# Fitting a minibinder to an ASCH domain protein

Our target is an ASCH domain-containing protein from Alphaproteobacteria: MVAYSFKPRFVEPIRTGTKRQTIRADRKRHARAGEQLQLYTGMRTKHCQLIGRSECLSVWPVTLILREVHSVVLDGFRGIYGDLDGFARADGFKDWAELAGFWSANHPGVEIFDGVLIRWGDLA

We start from this 87-residue minibinder: NLSKPPSVPNQKFSDEGLENHLKVIKEAFKVGKKGPKEYLENLKEYIKEFREVIKKQAKDPKIKEKLFKELDELEKEIDKVLKEMSQ

Co-folded model of the target and the binder:
Amino acid sequence: MVAYSFKPRFVEPIRTGTKRQTIRADRKRHARAGEQLQLYTGMRTKHCQLIGRSECLSVWPVTLILREVHSVVLDGFRGIYGDLDGFARADGFKDWAELAGFWSANHPGVEIFDGVLIRWGDLA
Amino acid sequence: NLSKPPSVPNQKFSDEGLENHLKVIKEAFKVGKKGPKEYLENLKEYIKEFREVIKKQAKDPKIKEKLFKELDELEKEIDKVLKEMSQ
Repeated sequence: MVAYSFKPRFVEPIRTGTKRQTIRADRKRHARAGEQLQLYTGMRTKHCQLIGRSECLSVWPVTLILREVHSVVLDGFRGIYGDLDGFARADGFKDWAELAGFWSANHPGVEIFDGVLIRWGDLA
Repeated sequence: NLSKPPSVPNQKFSDEGLENHLKVIKEAFKVGKKGPKEYLENLKEYIKEFREVIKKQAKDPKIKEKLFKELDELEKEIDKVLKEMSQ
């Protein structure tokens, strides 16, 4: 069982099932397929609330390429997204432009972001 | 199904979409050549799948021919880098 915290803006997309994935920096421990996820907002604060629980469906290495040509590359270059807007919507953004702007604001000067893509199913 | 990474056969493209996706693949190569050898080997397999998608989905024969020419040149560049990595 693994817990992830989300900014308040993602609470409603997670509840409605429009957000079914998150991109996280590499860490000591991430979920594995088949594990239960606990999805929170405000974790480690007095405003902590459980959004829901779900099963982890997949965890893949991901590279966001945010250079002159944008790209999302998965699983050691075995997959490349052709539909960036669809990718962004699954991550709880309106479109790719919003996701890319979010990344730029939170990671200034970072053109290549390596991490993991964590996907989940329906909330329990 | 969110349990598998998207492969090229599961994606739909217009002719312009195919041309744009080739640009994305070229950018992926620029990044991947700075990584482990496995990344470029995987990209070659991805390109094989992309050729099949072009065969099925490209509508304009001129665009189809252009894309295959560009992929031939790209694969030659990928092979050159892979050979250098093995030396």

Let's get to know the site, a surface of strands and loops. The binder's helix 1 lies against hydrophobic target residues, including Ile65, Phe77 and Ile80. Helix 2 follows the target from Gly76 to Ile80, while the binder's N-terminal loop reaches target Trp60, Tyr81 and Gly82.

Each variant mutates the running best binder and is compared with it. All the structures and outcomes we meet are computed predictions, untested by experiment.

## 1. Ser3→Trp and Val24→Asp

We begin with Ser3→Trp and Val24→Asp, and the variant underperforms badly in silico. Loop residue Ser3 only grazes the target near Trp60, while Val24, in helix 1, rests against target Ser71. The variant has no reliable pose. Burying a charge at position 24 could be costly, but the bulky tryptophan may also be responsible.

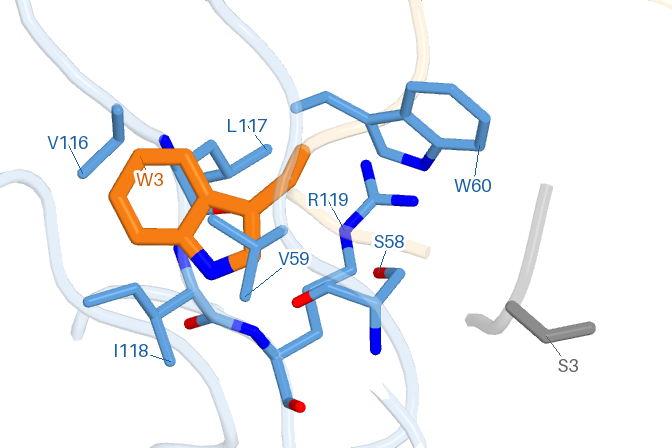
Ser3→Trp laid onto the earlier pose, with the old side chain gray, the new one orange, and target residues including Ser58, Trp60 and Arg119 blue. Dashes in these pictures mark polar contacts in a single prediction; some don't hold up in repeat predictions, and the text doesn't count them.

## 2. Gly32→Ala and Tyr39→Lys

With Gly32→Ala and Tyr39→Lys, the modelled interaction gets stronger. In helix 1, alanine's methyl group packs against target Phe77, which glycine hardly reaches. In helix 2, Lys39 keeps tyrosine's contact with Phe77 but loses target Gly76, and binder Glu38 loses its salt bridge to target Arg78. The new packing may outweigh those losses. We carry both mutations forward.

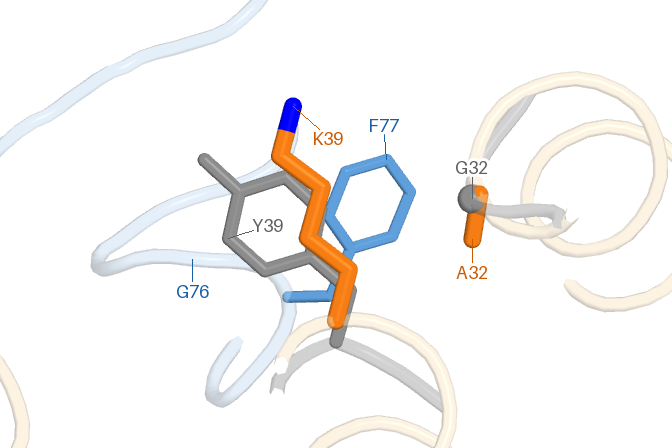
Gly32→Ala and Tyr39→Lys beside target Gly76 and Phe77.

## 3. Ser3→Asn and Lys39→Tyr

Ser3→Asn with Lys39→Tyr outperforms the running best in silico. Asn3 brushes target Trp60 just as serine does, while the restored Tyr39 covers target Gly76 as well as Phe77. Its broad ring plausibly suits this patch better than a flexible, charged lysine, though the mutations are not separated. Both join Ala32 in the running best.

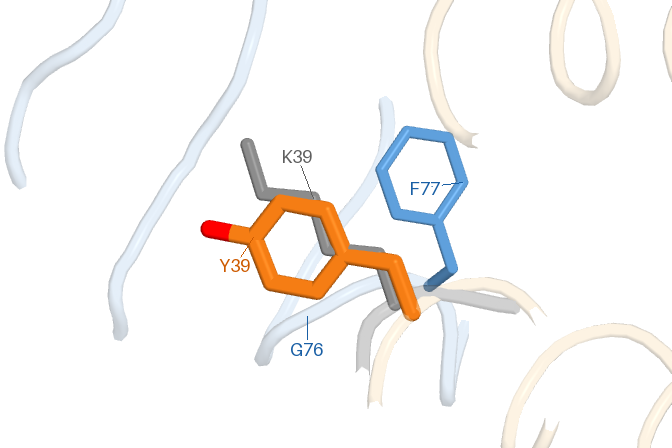
Lys39→Tyr beside target Gly76 and Phe77.

## 4. Asn3→Thr and Asn42→Tyr

Asn3→Thr and Asn42→Tyr give a much poorer predicted binder. Position 3 still only skims target Trp60. In helix 2, Asn42 hydrogen-bonds to the backbone of target Gly76, whereas tyrosine bonds to target Arg78. Binder Gln11 also loses its bond to target Gly82. The short amide may fit a spacing that the larger ring disturbs.

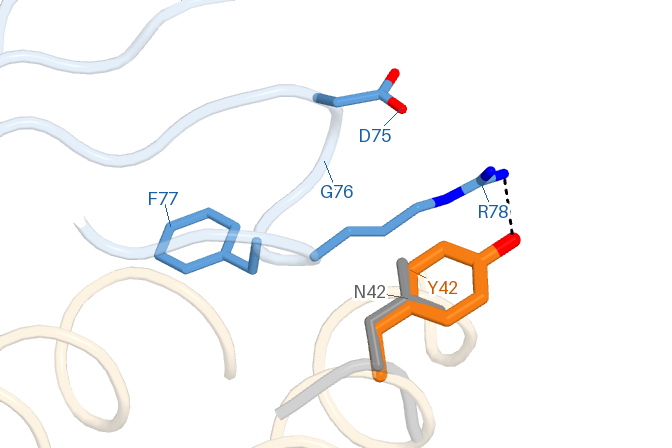
Asn42→Tyr with target Asp75, Gly76, Phe77 and Arg78.

## 5. Ala28→Ile

Ala28→Ile is far inferior by the score. From helix 1, alanine touches target Phe77, and isoleucine reaches Ile65, Val73 and Ile80 as well. However, binder Gln11 and Tyr46 lose their hydrogen bonds to the target backbone at Gly82 and Ile80, respectively. The added bulk may wedge the binder out of position.

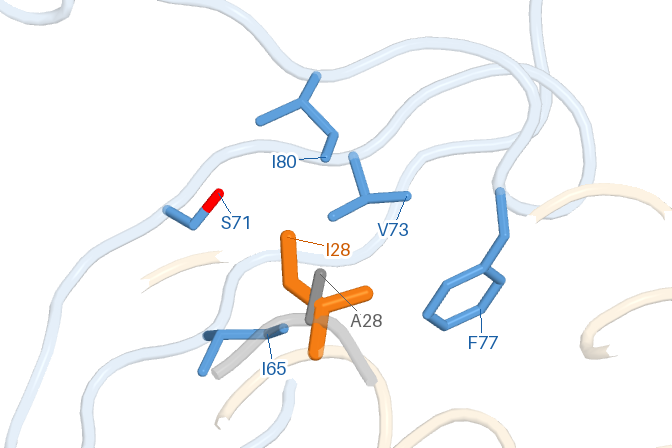
Ala28→Ile among target Ile65, Val73, Phe77 and Ile80.

## 6. Glu27→Tyr and Tyr46→Phe

When Glu27→Tyr joins Tyr46→Phe, the modelled interaction gets weaker. In helix 1, Glu27 contacts target Val69; tyrosine adds Ile65, Arg67 and a hydrogen bond to Glu68. Binder Asn42 also gains a bond to the backbone of target Asp75. In helix 2, Phe46 still packs well but lacks the hydroxyl that bonds to target Ile80's backbone. That loss may outweigh the gains, although either mutation could be at fault.

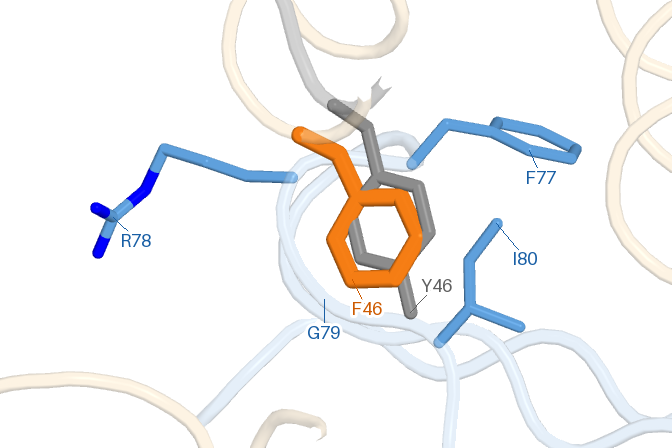
Tyr46→Phe alongside target Arg78, Gly79 and Ile80.

## 7. Gln11→Arg

On its own, Gln11→Arg underperforms by a wide margin in silico. This loop glutamine hydrogen-bonds to the target backbone at Ile80 and Gly82, and arginine keeps only the Gly82 bond. An amide can both donate and accept hydrogen bonds, while arginine's longer side chain only donates, which may explain the mismatch.

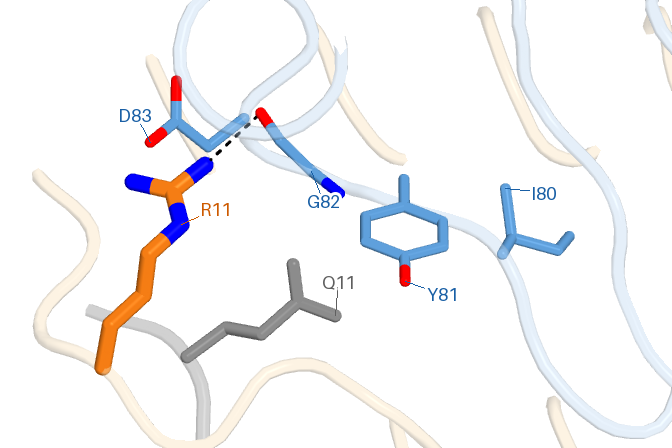
Gln11→Arg near target Ile80, Tyr81, Gly82 and Asp83.

## 8. Leu43→Phe and Tyr46→Trp

Leu43→Phe and Tyr46→Trp make a far poorer predicted binder. Both sit in helix 2, where Leu43 lightly touches target Phe77 and Ile80, and Tyr46 bonds to the Ile80 backbone. No dependable pose emerges, so crowding by the larger rings and loss of the hydroxyl remain conjectures.

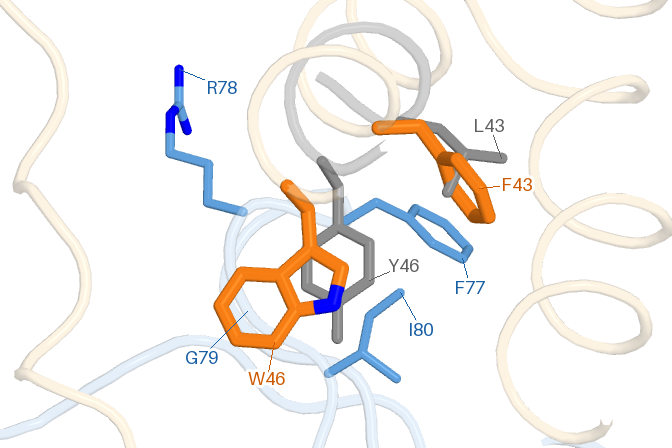
Leu43→Phe and Tyr46→Trp with target Phe77 through Ile80.

## 9. Phe13→Val

Phe13→Val is inferior by the score. The loop phenylalanine lies against target Gly82, whereas valine makes no lasting contact, and binder Gln11 loses its bond to that same glycine. Glycine leaves the backbone accessible to a flat ring, so Phe13 may both cover it and steady the neighbouring bond.

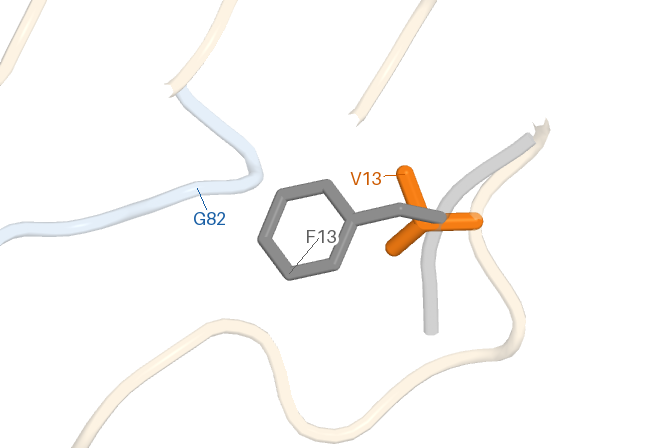
Phe13→Val beside target Gly82.

## 10. Lys4→Val and Glu27→Val

The variant with Lys4→Val and Glu27→Val underperforms in silico. Loop position 4 still grazes target Trp60, and position 27 still rests on target Val69. Both mutations remove a charge, but the contacts don't explain the decline.

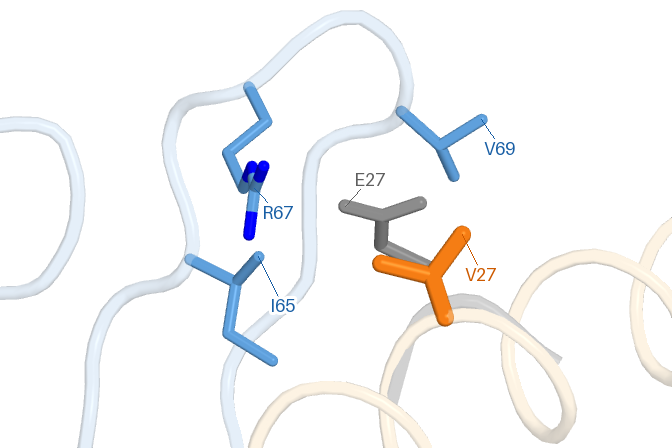
Glu27→Val with target Ile65, Arg67 and Val69.

## 11. Pro6→Leu

After Pro6→Leu, the modelled interaction gets much weaker. Proline contacts target Tyr81, and leucine keeps that contact while adding target Leu74, so lost packing isn't the explanation. Proline restricts the backbone, and perhaps the binder's loop depends on that stiffness.

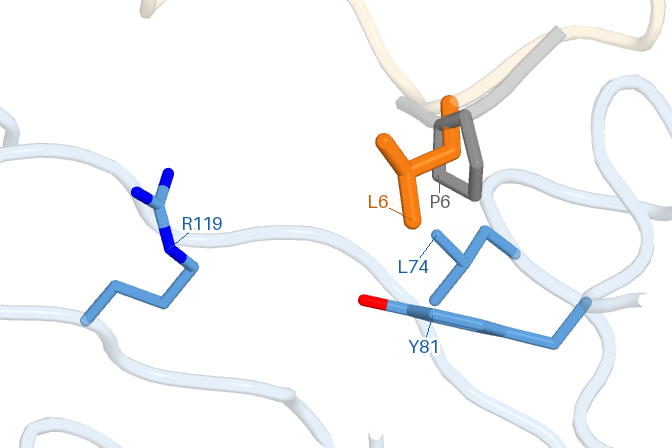
Pro6→Leu near target Leu74, Tyr81 and Arg119.

## 12. Glu38→Trp and Asn42→Tyr

Pair Glu38→Trp with Asn42→Tyr, and the result is far inferior by the score. In the running best's helix 2, Glu38 has no stable target contact, while Asn42 bonds to target Gly76. The variant cannot be placed with confidence. Tyr42 again accompanies a large drop, which casts suspicion on it without isolating it.

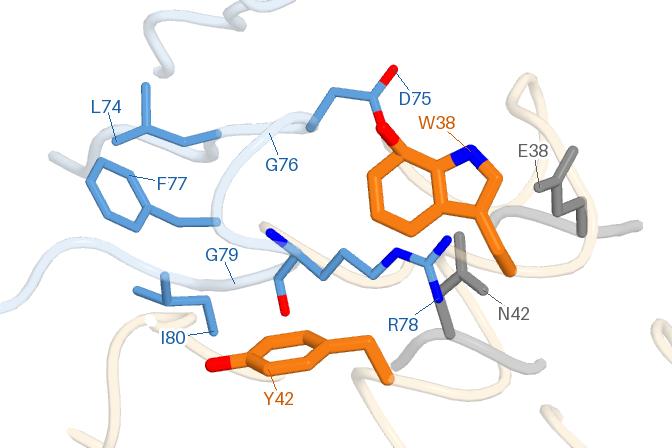
Glu38→Trp and Asn42→Tyr along target Leu74 through Ile80.

## 13. Tyr39→Asp and Leu43→Gln

Tyr39→Asp with Leu43→Gln yields a much poorer predicted binder. Asp39 still meets target Gly76 and Phe77, while Gln43 keeps leucine's faint contact with Phe77 but no longer reaches target Ile80. The contacts change little, so the likelier problem is chemistry: charged and polar groups now face a hydrophobic patch.

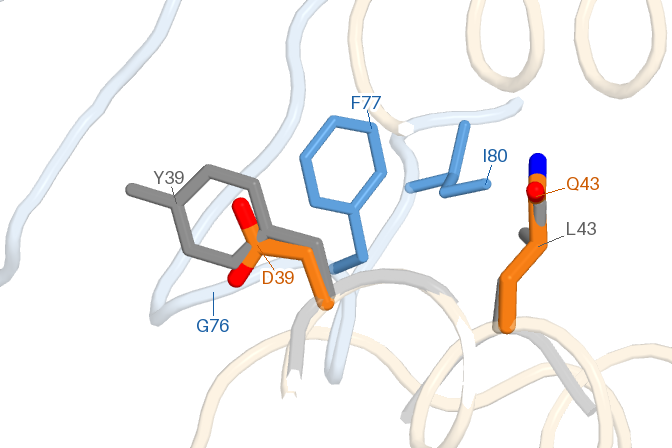
Tyr39→Asp and Leu43→Gln with target Gly76, Phe77 and Ile80.

## 14. Val24→Gln

Val24→Gln is superior by the score. In the running best, valine only skims target Val69, His70, Ser71 and Ile80. With glutamine, position 24 makes a backbone hydrogen bond to Ser71, and binder Glu27 gains packing against target Ile65. A longer, neutral polar residue may help helix 1 settle here. We carry Gln24 forward.

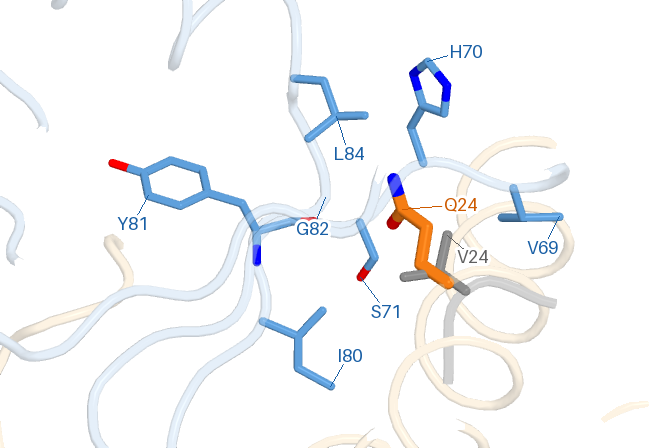
Val24→Gln among target Val69, His70, Ser71 and Ile80.

## 15. Gln11→Met and Tyr46→Asp

Gln11→Met with Tyr46→Asp underperforms heavily in silico. Methionine touches target Gly82 and Asp83 but forfeits glutamine's bonds to the backbone. The short Asp46 loses tyrosine's packing and its bond to target Ile80. Binder Phe13 also leaves Gly82, though binder Leu2 and Gln24 gain packing. Losing the hydrogen bonds probably matters, but we can't apportion the blame.

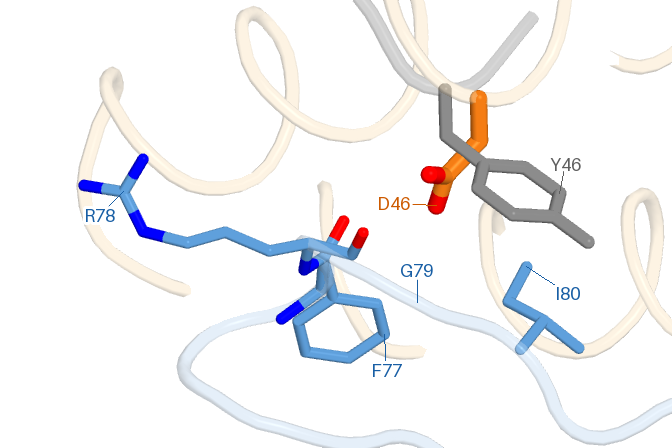
Tyr46→Asp beside target Phe77 through Ile80.

## 16. Phe13→Met and Ala28→Pro

With Phe13→Met and Ala28→Pro, the modelled interaction gets far weaker. The original residues lie against target Gly82 and Phe77, respectively, and the variant finds no convincing pose. Proline may distort helix 1, and removing the ring at position 13 may add to the cost.

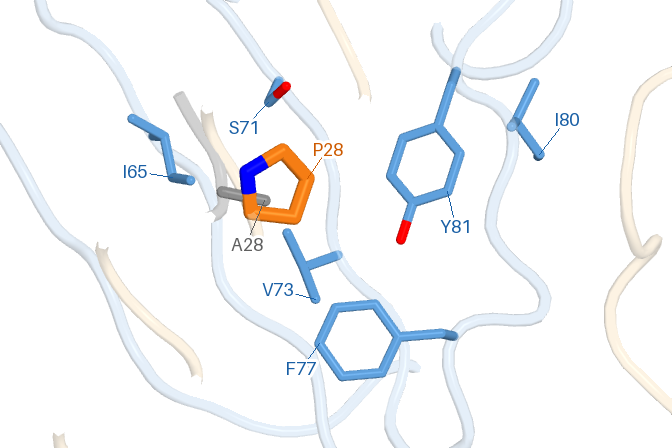
Ala28→Pro with target Ile65, Val73, Phe77 and Ile80.

## 17. Glu27→Lys and Ala32→Ile

Glu27→Lys and Ala32→Ile together are far inferior by the score. Beforehand, Glu27 contacts target Ile65 and Val69, and Ala32 meets target Phe77; afterwards, the pose is too uncertain to read. Lysine might be repelled by nearby target Arg67, or isoleucine might overfill the space beside Phe77.

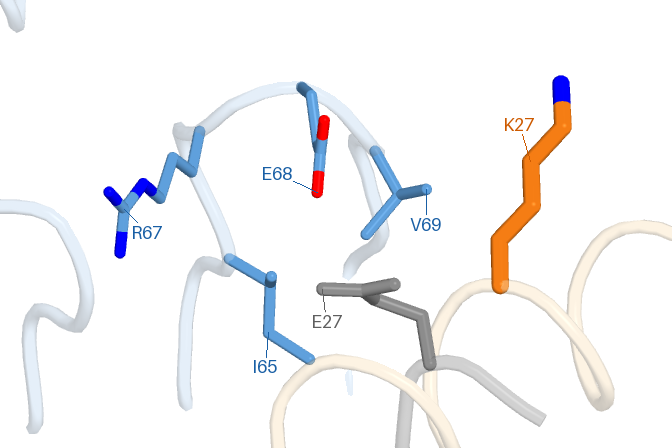
Glu27→Lys near target Ile65, Arg67, Glu68 and Val69.

## 18. Ala28→Ile alongside Gln24

Ala28→Ile, now with Gln24 present, gives a poorer predicted binder, though the drop is smaller than before. Isoleucine extends beyond target Phe77 to Ile65, Ser71, Val73 and Ile80. Binder Gln24 trades its Ser71 bond for bonds to the target backbone at His70 and Tyr81, while binder Glu27 and Asn42 lose packing against target Ile65 and Phe77, respectively. Again, bulk here seems to displace other contacts.

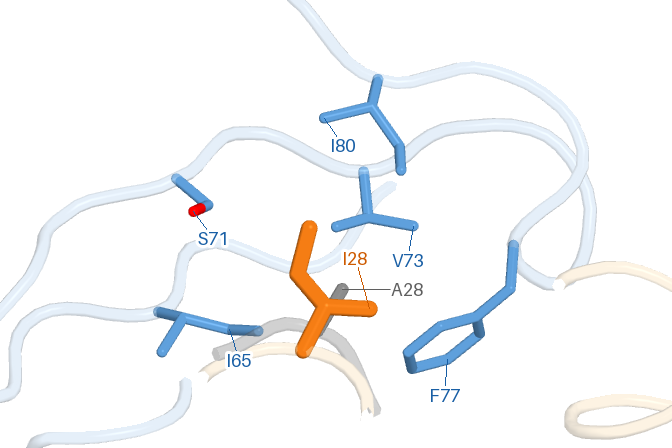
Ala28→Ile among target Ile65, Ser71, Val73, Phe77 and Ile80.

## What this target wants from a binder

The best design overall is variant 14: NLNKPPSVPNQKFSDEGLENHLKQIKEAFKVAKKGPKEYLENLKEYIKEFREVIKKQAKDPKIKEKLFKELDELEKEIDKVLKEMSQ

It carries Ser3→Asn, Val24→Gln and Gly32→Ala. It is a far better predicted binder than our starting design, and its interface is modelled with confidence.

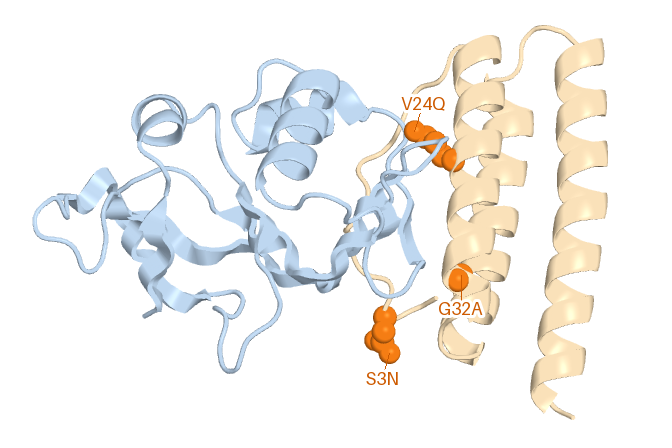
The whole final complex, with the target pale blue, the binder pale orange, and side chains that differ from the start as orange spheres.

So what do the predictions favor? First, they favor side chains that hydrogen-bond to the target's exposed backbone: binder Gln11 to Ile80 and Gly82, Asn42 to Gly76, and Tyr46 to Ile80. The case is clearest for Gln11, since the others change only in paired mutations.

Second, they favor a close hydrophobic fit around target Phe77, with small alanines at binder positions 28 and 32, an aromatic Tyr39, and Val31, which is never varied. Elsewhere on the binder, they prefer neutral, polar glutamine at 24, proline at 6, and the Phe13 ring over target Gly82.

Finally, the predictions argue against bulk at binder position 28 and, more tentatively, against charge beside target Phe77, proline within helix 1, or replacing binder Glu27. On this surface, extra contacts tend to go unrewarded in the model when they cost an existing hydrogen bond to the target's backbone.